Substitutions in a nanobody designed against FeoC

The target is a bacterial transcriptional regulator HTH-type FeoC domain-containing protein.

Target sequence: MDLLQVKHYLRERRIVPLKDVALHFRVDIDTVKPLLELWVNKGKARKHTGAAAGTCKGCCKCDPATLETYEWTG

Starting nanobody, numbered sequentially along the chain: QLQLVESGGGLVQAGGSMRLSCAASGSIINDFIGWHRQAPGKQRELVAAIVRRTLFYDDSVKGRFTISRDNTKNTVYLQMNSLKVEDTAVYYCARYAKYGGETRFYWGQGTQVTVSS

In silico complex, binder last:
Amino acid sequence: MDLLQVKHYLRERRIVPLKDVALHFRVDIDTVKPLLELWVNKGKARKHTGAAAGTCKGCCKCDPATLETYEWTG
Amino acid sequence: QLQLVESGGGLVQAGGSMRLSCAASGSIINDFIGWHRQAPGKQRELVAAIVRRTLFYDDSVKGRFTISRDNTKNTVYLQMNSLKVEDTAVYYCARYAKYGGETRFYWGQGTQVTVSS
């Protein structure tokens, strides 16, 4: 798995949850998220967060990574 | 504050070798940490990185560069062999880490690597 493979997958899917990207490459979220964030920093992808964030009940473990979705924009 | 201090850059002839070091504050064992480079007039690009047991290399450096991590010293190394003029760039250490409740990339100041023919 490398930065270009992540680009190709994101372009193909157009919009994909972070966990689905991790499952596709058979890595944990912490391994793949930095690569996705690099594409966001380059202006080629957009991160969507928080749509389901209100479903966490008082726990500080409501991890935005499980609710994050990436969209290829470039 | 999260600190990253690069060292080891300089001038080297083509075909030569050089080792970069990146000393980090705090434990790096769970961080995505590694090296990016920016040549004049080009965008910054990922060169090599490590997270837990997974290694990443750009295709242009595979077989020539080796990233390694010393968890007792919280230091990441980039061993660069068979250097080419095209490897000339400012090399930045970067880590994707949680600090102060935020998870994002933290960057070092950069170290110049110049490869002469």
């Amino acid at each position: 798995m490398d930065l270009l493979q992540v680009k190709h997958y994101l372009r193909e899917r157009r919009i994909v949850p972070l966990k689905d990207v991790a499952l596709h490459f058979r890595v944990d979220i912490d391994t793949v998220k930095p690569l996705l964030e690099l594409w966001v920093n380059k202006g080629k992808a957009r991160k969507h967060t928080g749509a389901a964030a209100g479903t966490c009940k008082g726990c500080c473990k409501c991890d935005p990574a499980t609710l994050e979705t990436y969209e290829w924009t470039g | 504050q999260l600190q990253l201090v690069e060292s080891g850059g300089g001038l080297v002839q083509a075909g030569g070798s050089m080792r970069l070091s990146c000393a980090a504050s705090g434990s790096i064992i769970n961080d995505f940490i590694g090296w990016h480079r920016q040549a004049p007039g080009k965008q910054r690009e990922l060169v090599a990185a490590i997270v837990r047991r997974t290694l990443f290399y750009d295709d242009s450096v595979k077989g020539r560069f080796t990233i390694s991590r010393d968890n007792t010293k919280n230091t990441v190394y980039l061993q660069m062999n068979s250097l080419k003029v095209e490897d000339t760039a400012v090399y930045y250490c970067a880590r994707y880490a949680k600090y102060g409740g935020e998870t994002r990339f933290y960057w070092g100041q950069g170290t110049q690597v110049t490869v002469s023919s």

All structures and binding outcomes here are predictions from a computed model of the interface, not measurements.

Variant 1. F32R changes the binder's CDR1, whose contacts are unknown because the starting design has no reliable pose. With that design as the baseline, F32R lowers predicted affinity for the target. The variant cannot be placed reliably either, so contacts offer no explanation. F32 stays.

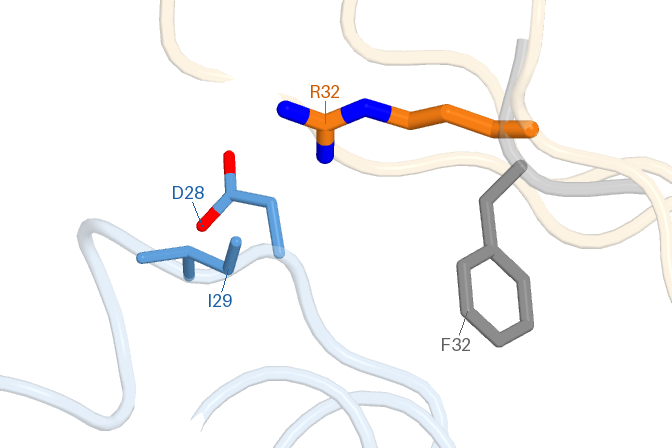
F32R near target D28 and I29, with the old binder laid onto the new pose, the old side chain gray, the new one orange and target residues blue. These views use one predicted model apiece and draw its polar contacts as dashes; a bond that most other predictions lack is treated as absent in the text.

Variant 2. F56W enlarges an aromatic ring in the binder's CDR2, again with no known contacts. Were the binder to take on F56W, the expected result would be weaker binding. The pose remains uncertain, and excess bulk is only a possible cause. F56 stays.

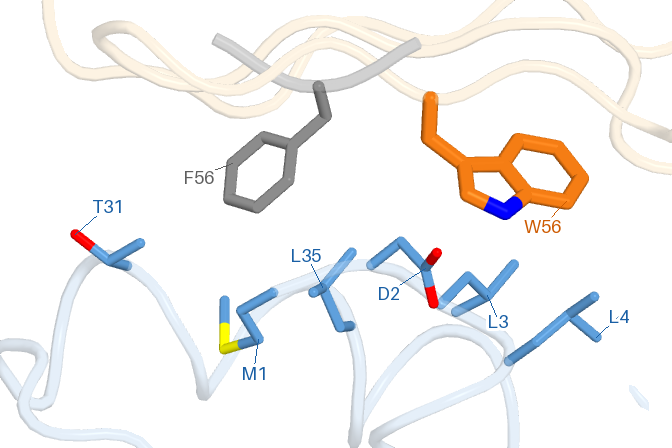
F56W with target M1, D2, L3, L4, T31 and L35.

Variant 3. R52K exchanges one positive CDR2 residue, its partners unknown, for another. The predicted effect on binding is positive. The binder now takes a credible pose, with K52 forming a salt bridge to target D30. Since the charge is unchanged, lysine's compact amino group may simply fit better than arginine's broad guanidinium. This variant becomes the working design.

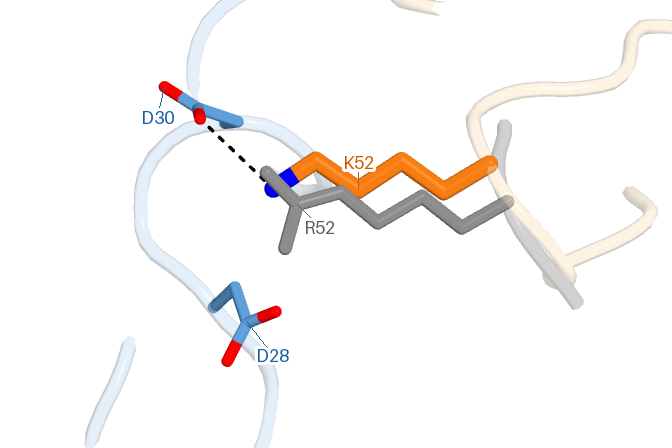
R52K with target D28 and D30.

Variant 4. Y96R replaces a CDR3 ring that rests against target P34 and E37. Relative to the working design, it sharply lowers predicted affinity. No dependable pose remains. Although arginine could in principle pair with E37, the site probably needs a flat ring against the proline more than it needs a charge. Y96 stays.

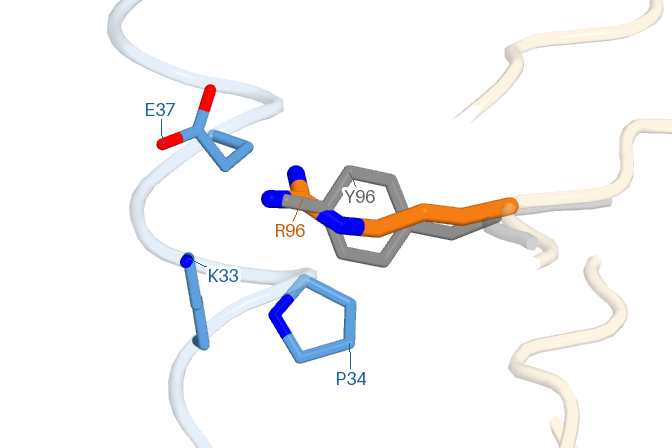
Y96R, laid onto the earlier design's pose, with target K33, P34 and E37.

Variant 5. F32Y adds a hydroxyl to the binder ring that contacts target P34 and L35. Were the binder to adopt it, modeled binding would be about the same. Y32 keeps P34 but loses L35, suggesting that either ring supplies the contact that matters. The working design keeps F32.

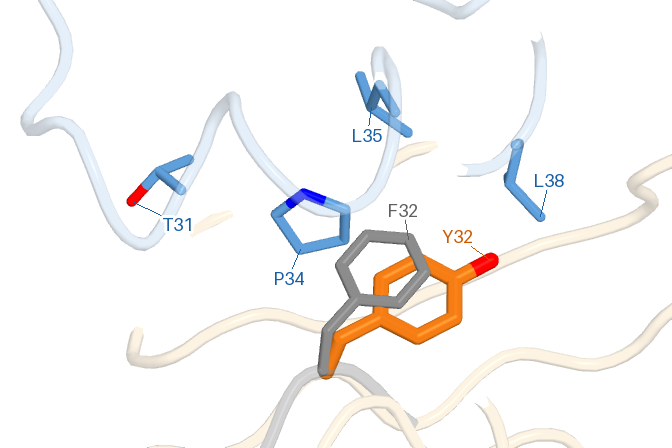
F32Y with target T31, P34, L35 and L38.

Variant 6. F105Y adds a hydroxyl in CDR3, where F105 lies against P34, E37 and L38 of a target helix. The predicted effect on binding is strongly negative. The binder no longer has a well-defined placement. The hydroxyl may crowd the site or be buried without a hydrogen-bond partner. F105 stays.

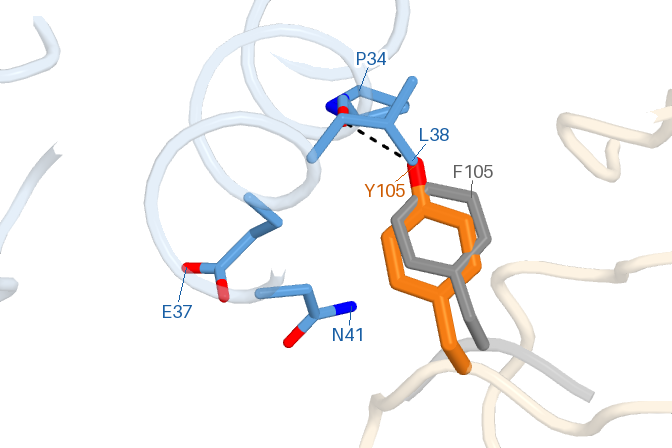
F105Y with target P34, E37, L38 and N41.

Variant 7. F56Y makes the same chemical change at the CDR2 ring that touches target M1 and L35. With the working design as the baseline, it greatly lowers computed affinity. The pose becomes unreliable, perhaps because a longer side chain with a polar tip suits these nonpolar neighbors poorly. F56 stays.

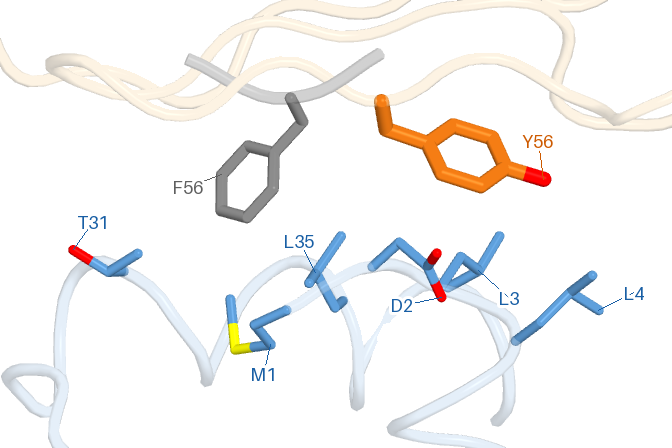
F56Y with target M1, D2, L3, L4, T31 and L35.

Variant 8. F56G removes the binder side chain that meets target M1 and L35. Were the binder to take it on, essentially no change in binding would be expected. G56 only grazes target D2, L3 and L4, but binder V51 gains contact with target L3, and binder T54 with M1 and L3. Binder L46 loses target L3, binder F105 loses target P34, and binder D59 leaves the like charge of target D2. These shifts may offset the missing ring. The substitution is not kept.

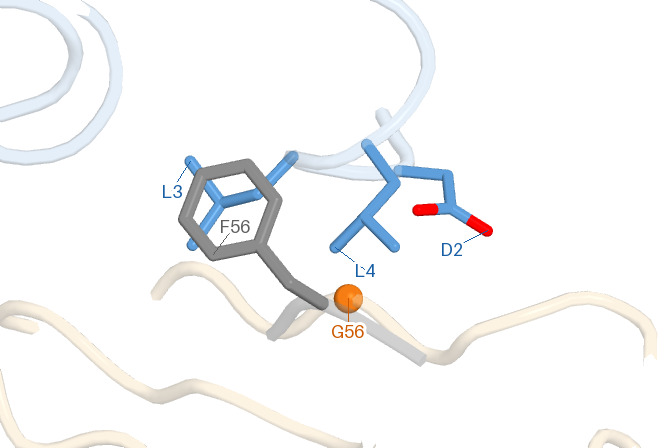
F56G with target D2, L3 and L4, the old binder laid onto the new pose.

Variant 9. Y96F removes the hydroxyl from the CDR3 ring lying on target P34 and E37. The modeled effect on binding is positive. F96 holds both contacts and adds target K33. A wholly nonpolar ring probably settles more easily against the proline and the aliphatic stems of the charged residues. Y96F joins R52K in the working design.

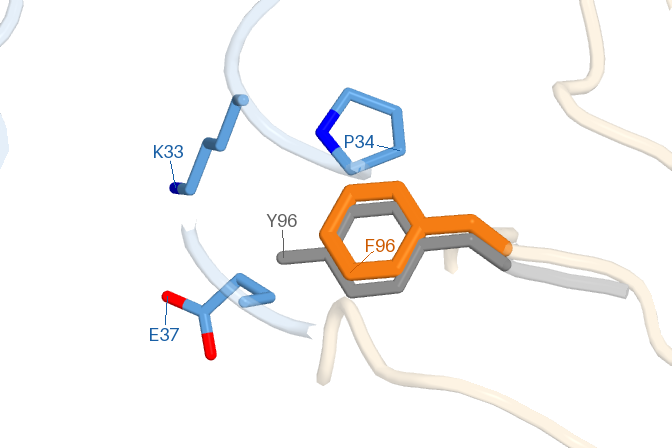
Y96F with target K33, P34 and E37.

Variant 10. F32Y is now made alongside F96, with binder F32 still touching target P34 and L35. It keeps predicted affinity near the working design's baseline. Y32 again contacts only P34, while binder K52 gains packing against target D30 and binder F56 loses it with target D2. These small changes may cancel. F32 stays.

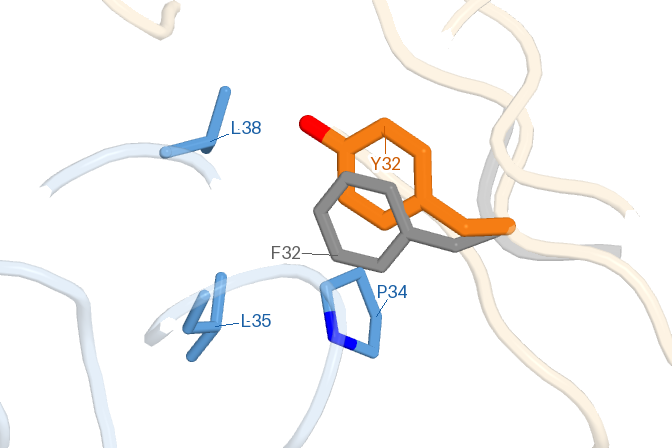
F32Y with target P34, L35 and L38.

Variant 11. F105V puts a small branched side chain in place of the binder ring spanning target P34, E37 and L38. Were the binder to take it on, the predicted result would be a large loss of binding. No trustworthy pose emerges. Valine is nonpolar but probably too short to cover this stretch of helix. F105 stays.

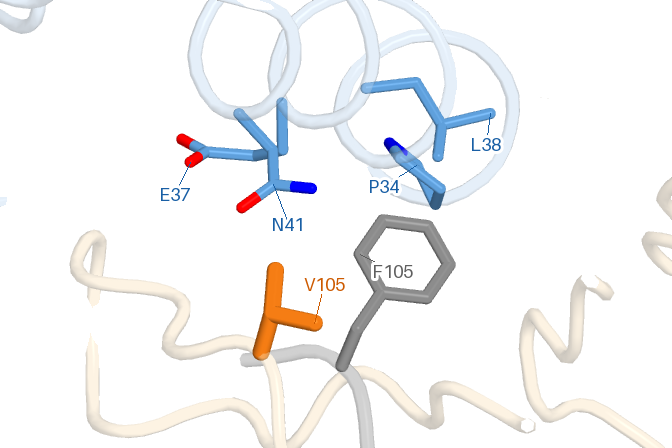
F105V with target P34, E37, L38 and N41.

Variant 12. F56I replaces the CDR2 ring, now contacting target M1, D2 and L35, with a branched aliphatic group. The computed effect on binding is positive. I56 retains D2 and L35, and binder K62 gains a salt bridge to target D2. Isoleucine may relieve crowding while supplying packing that glycine cannot. F56I enters the working design.

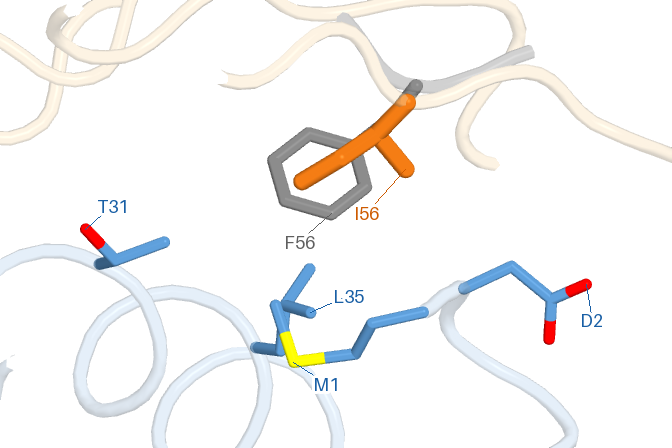
F56I with target M1, D2, T31 and L35.

Variant 13. F105I applies the same exchange to the CDR3 ring on target P34, E37 and L38. Against the working design, it lowers predicted affinity by a wide margin. I105 makes no persistent target contact, and binder F96 loses target K33. A new salt bridge from binder K98 to target D30 evidently does not compensate. As with valine, the ring's reach and flat face seem to be missed. F105 stays.

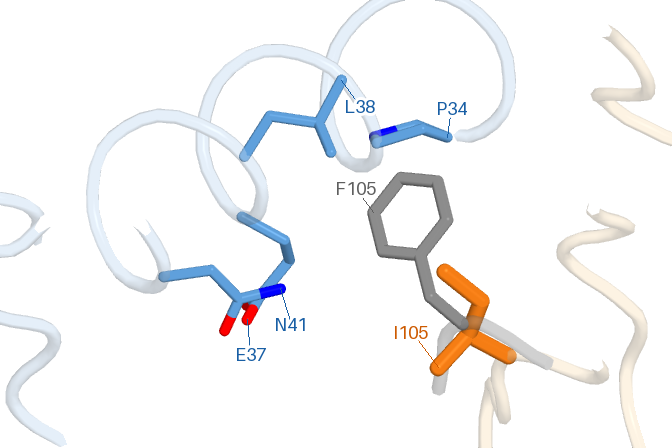
F105I with target P34, E37, L38 and N41.

Variant 14. I56Y places a phenol ring where the binder's isoleucine touches target D2 and L35. Were the binder to adopt it, much weaker binding would be expected. The model cannot place this variant with confidence. Together with F56W and F56Y, this suggests that side chains larger than phenylalanine fit poorly here. I56 stays.

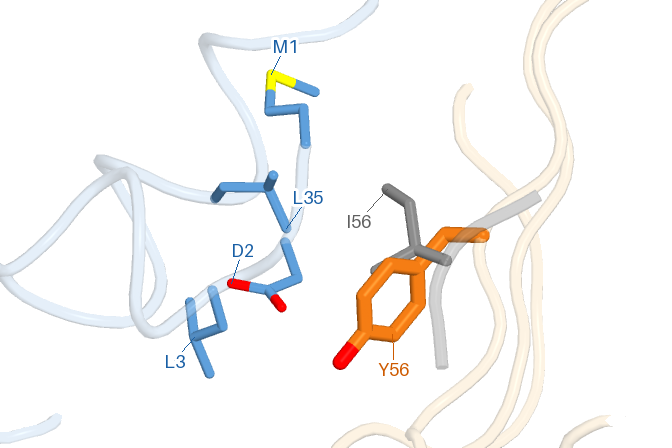
I56Y with target M1, D2, L3 and L35.

Variant 15. V51Q introduces a longer, polar side chain at a CDR2 position that sits against target T31. The predicted effect on binding is strongly negative. The pose is no longer reliable. Glutamine may be too long for the space, or its amide may shed water without finding a partner. V51 stays.

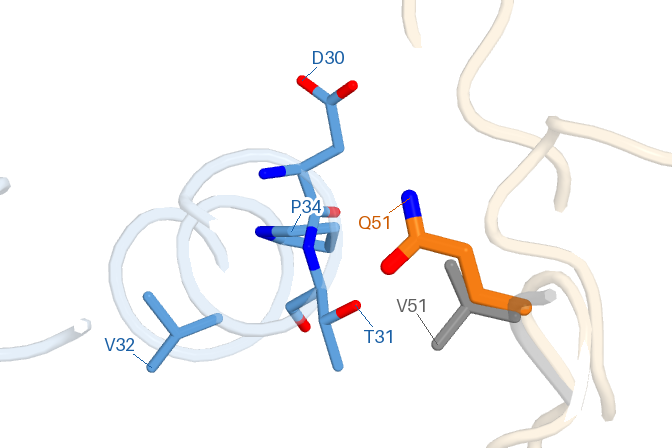
V51Q, laid onto the earlier design's pose, with target D30, T31, V32 and P34.

Variant 16. F32Y is made with I56 in place, binder F32 contacting target P34 and L35 as before. With the working design as the baseline, it raises predicted affinity. Y32 touches only P34, just as in variants 5 and 10, so its contacts do not explain the gain. Only F56I separates this background from that of variant 10, suggesting that the two positions influence each other. F32Y is kept.

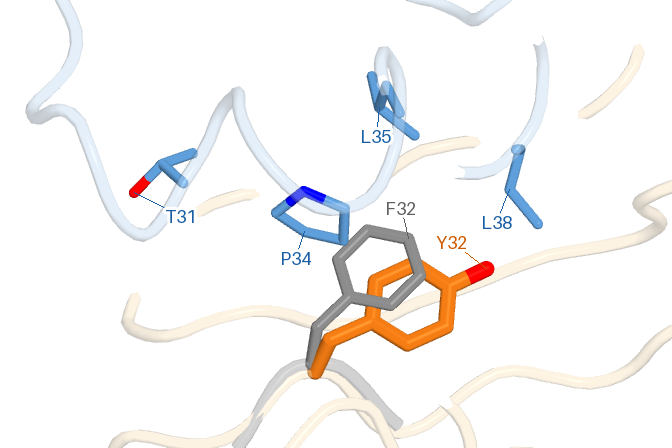
F32Y with target T31, P34, L35 and L38.

The best design overall is variant 16, carrying F32Y, R52K, F56I and Y96F. Its predicted binding is far better than the starting design's, and its interface is modeled with moderate confidence.

Final sequence: QLQLVESGGGLVQAGGSMRLSCAASGSIINDYIGWHRQAPGKQRELVAAIVKRTLIYDDSVKGRFTISRDNTKNTVYLQMNSLKVEDTAVYYCARFAKYGGETRFYWGQGTQVTVSS

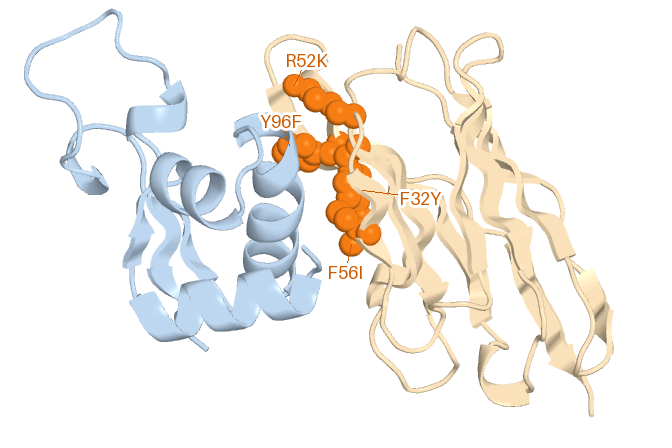
The whole final complex, with the target pale blue, the binder pale orange and side chains that differ from the start as orange spheres.

Against this target, the predictions favor aromatic rings gathered around target P34. Phenylalanine is preferred at binder position 105, where it also covers target E37 and L38, and at 96, where it also meets target K33 and E37. At binder position 32, tyrosine matches or exceeds phenylalanine depending on the surrounding sequence.

In CDR2, the predictions favor compact nonpolar side chains, with V51 against target T31 and I56 against target D2 and L35. They also favor lysine at 52, which pairs with target D28 and D30 in the final model. Binder T54, H36 and L46 add contacts with target T31, L38 and L3 respectively, and binder R44 makes a backbone hydrogen bond to target K42, while binder D59 remains near the like-charged target D2. No variant tests these five binder positions.

The predictions argue against arginine at binder positions 32, 52 and 96, glutamine at 51, tyrosine or tryptophan at 56, and either an added hydroxyl or a smaller branched side chain at 105.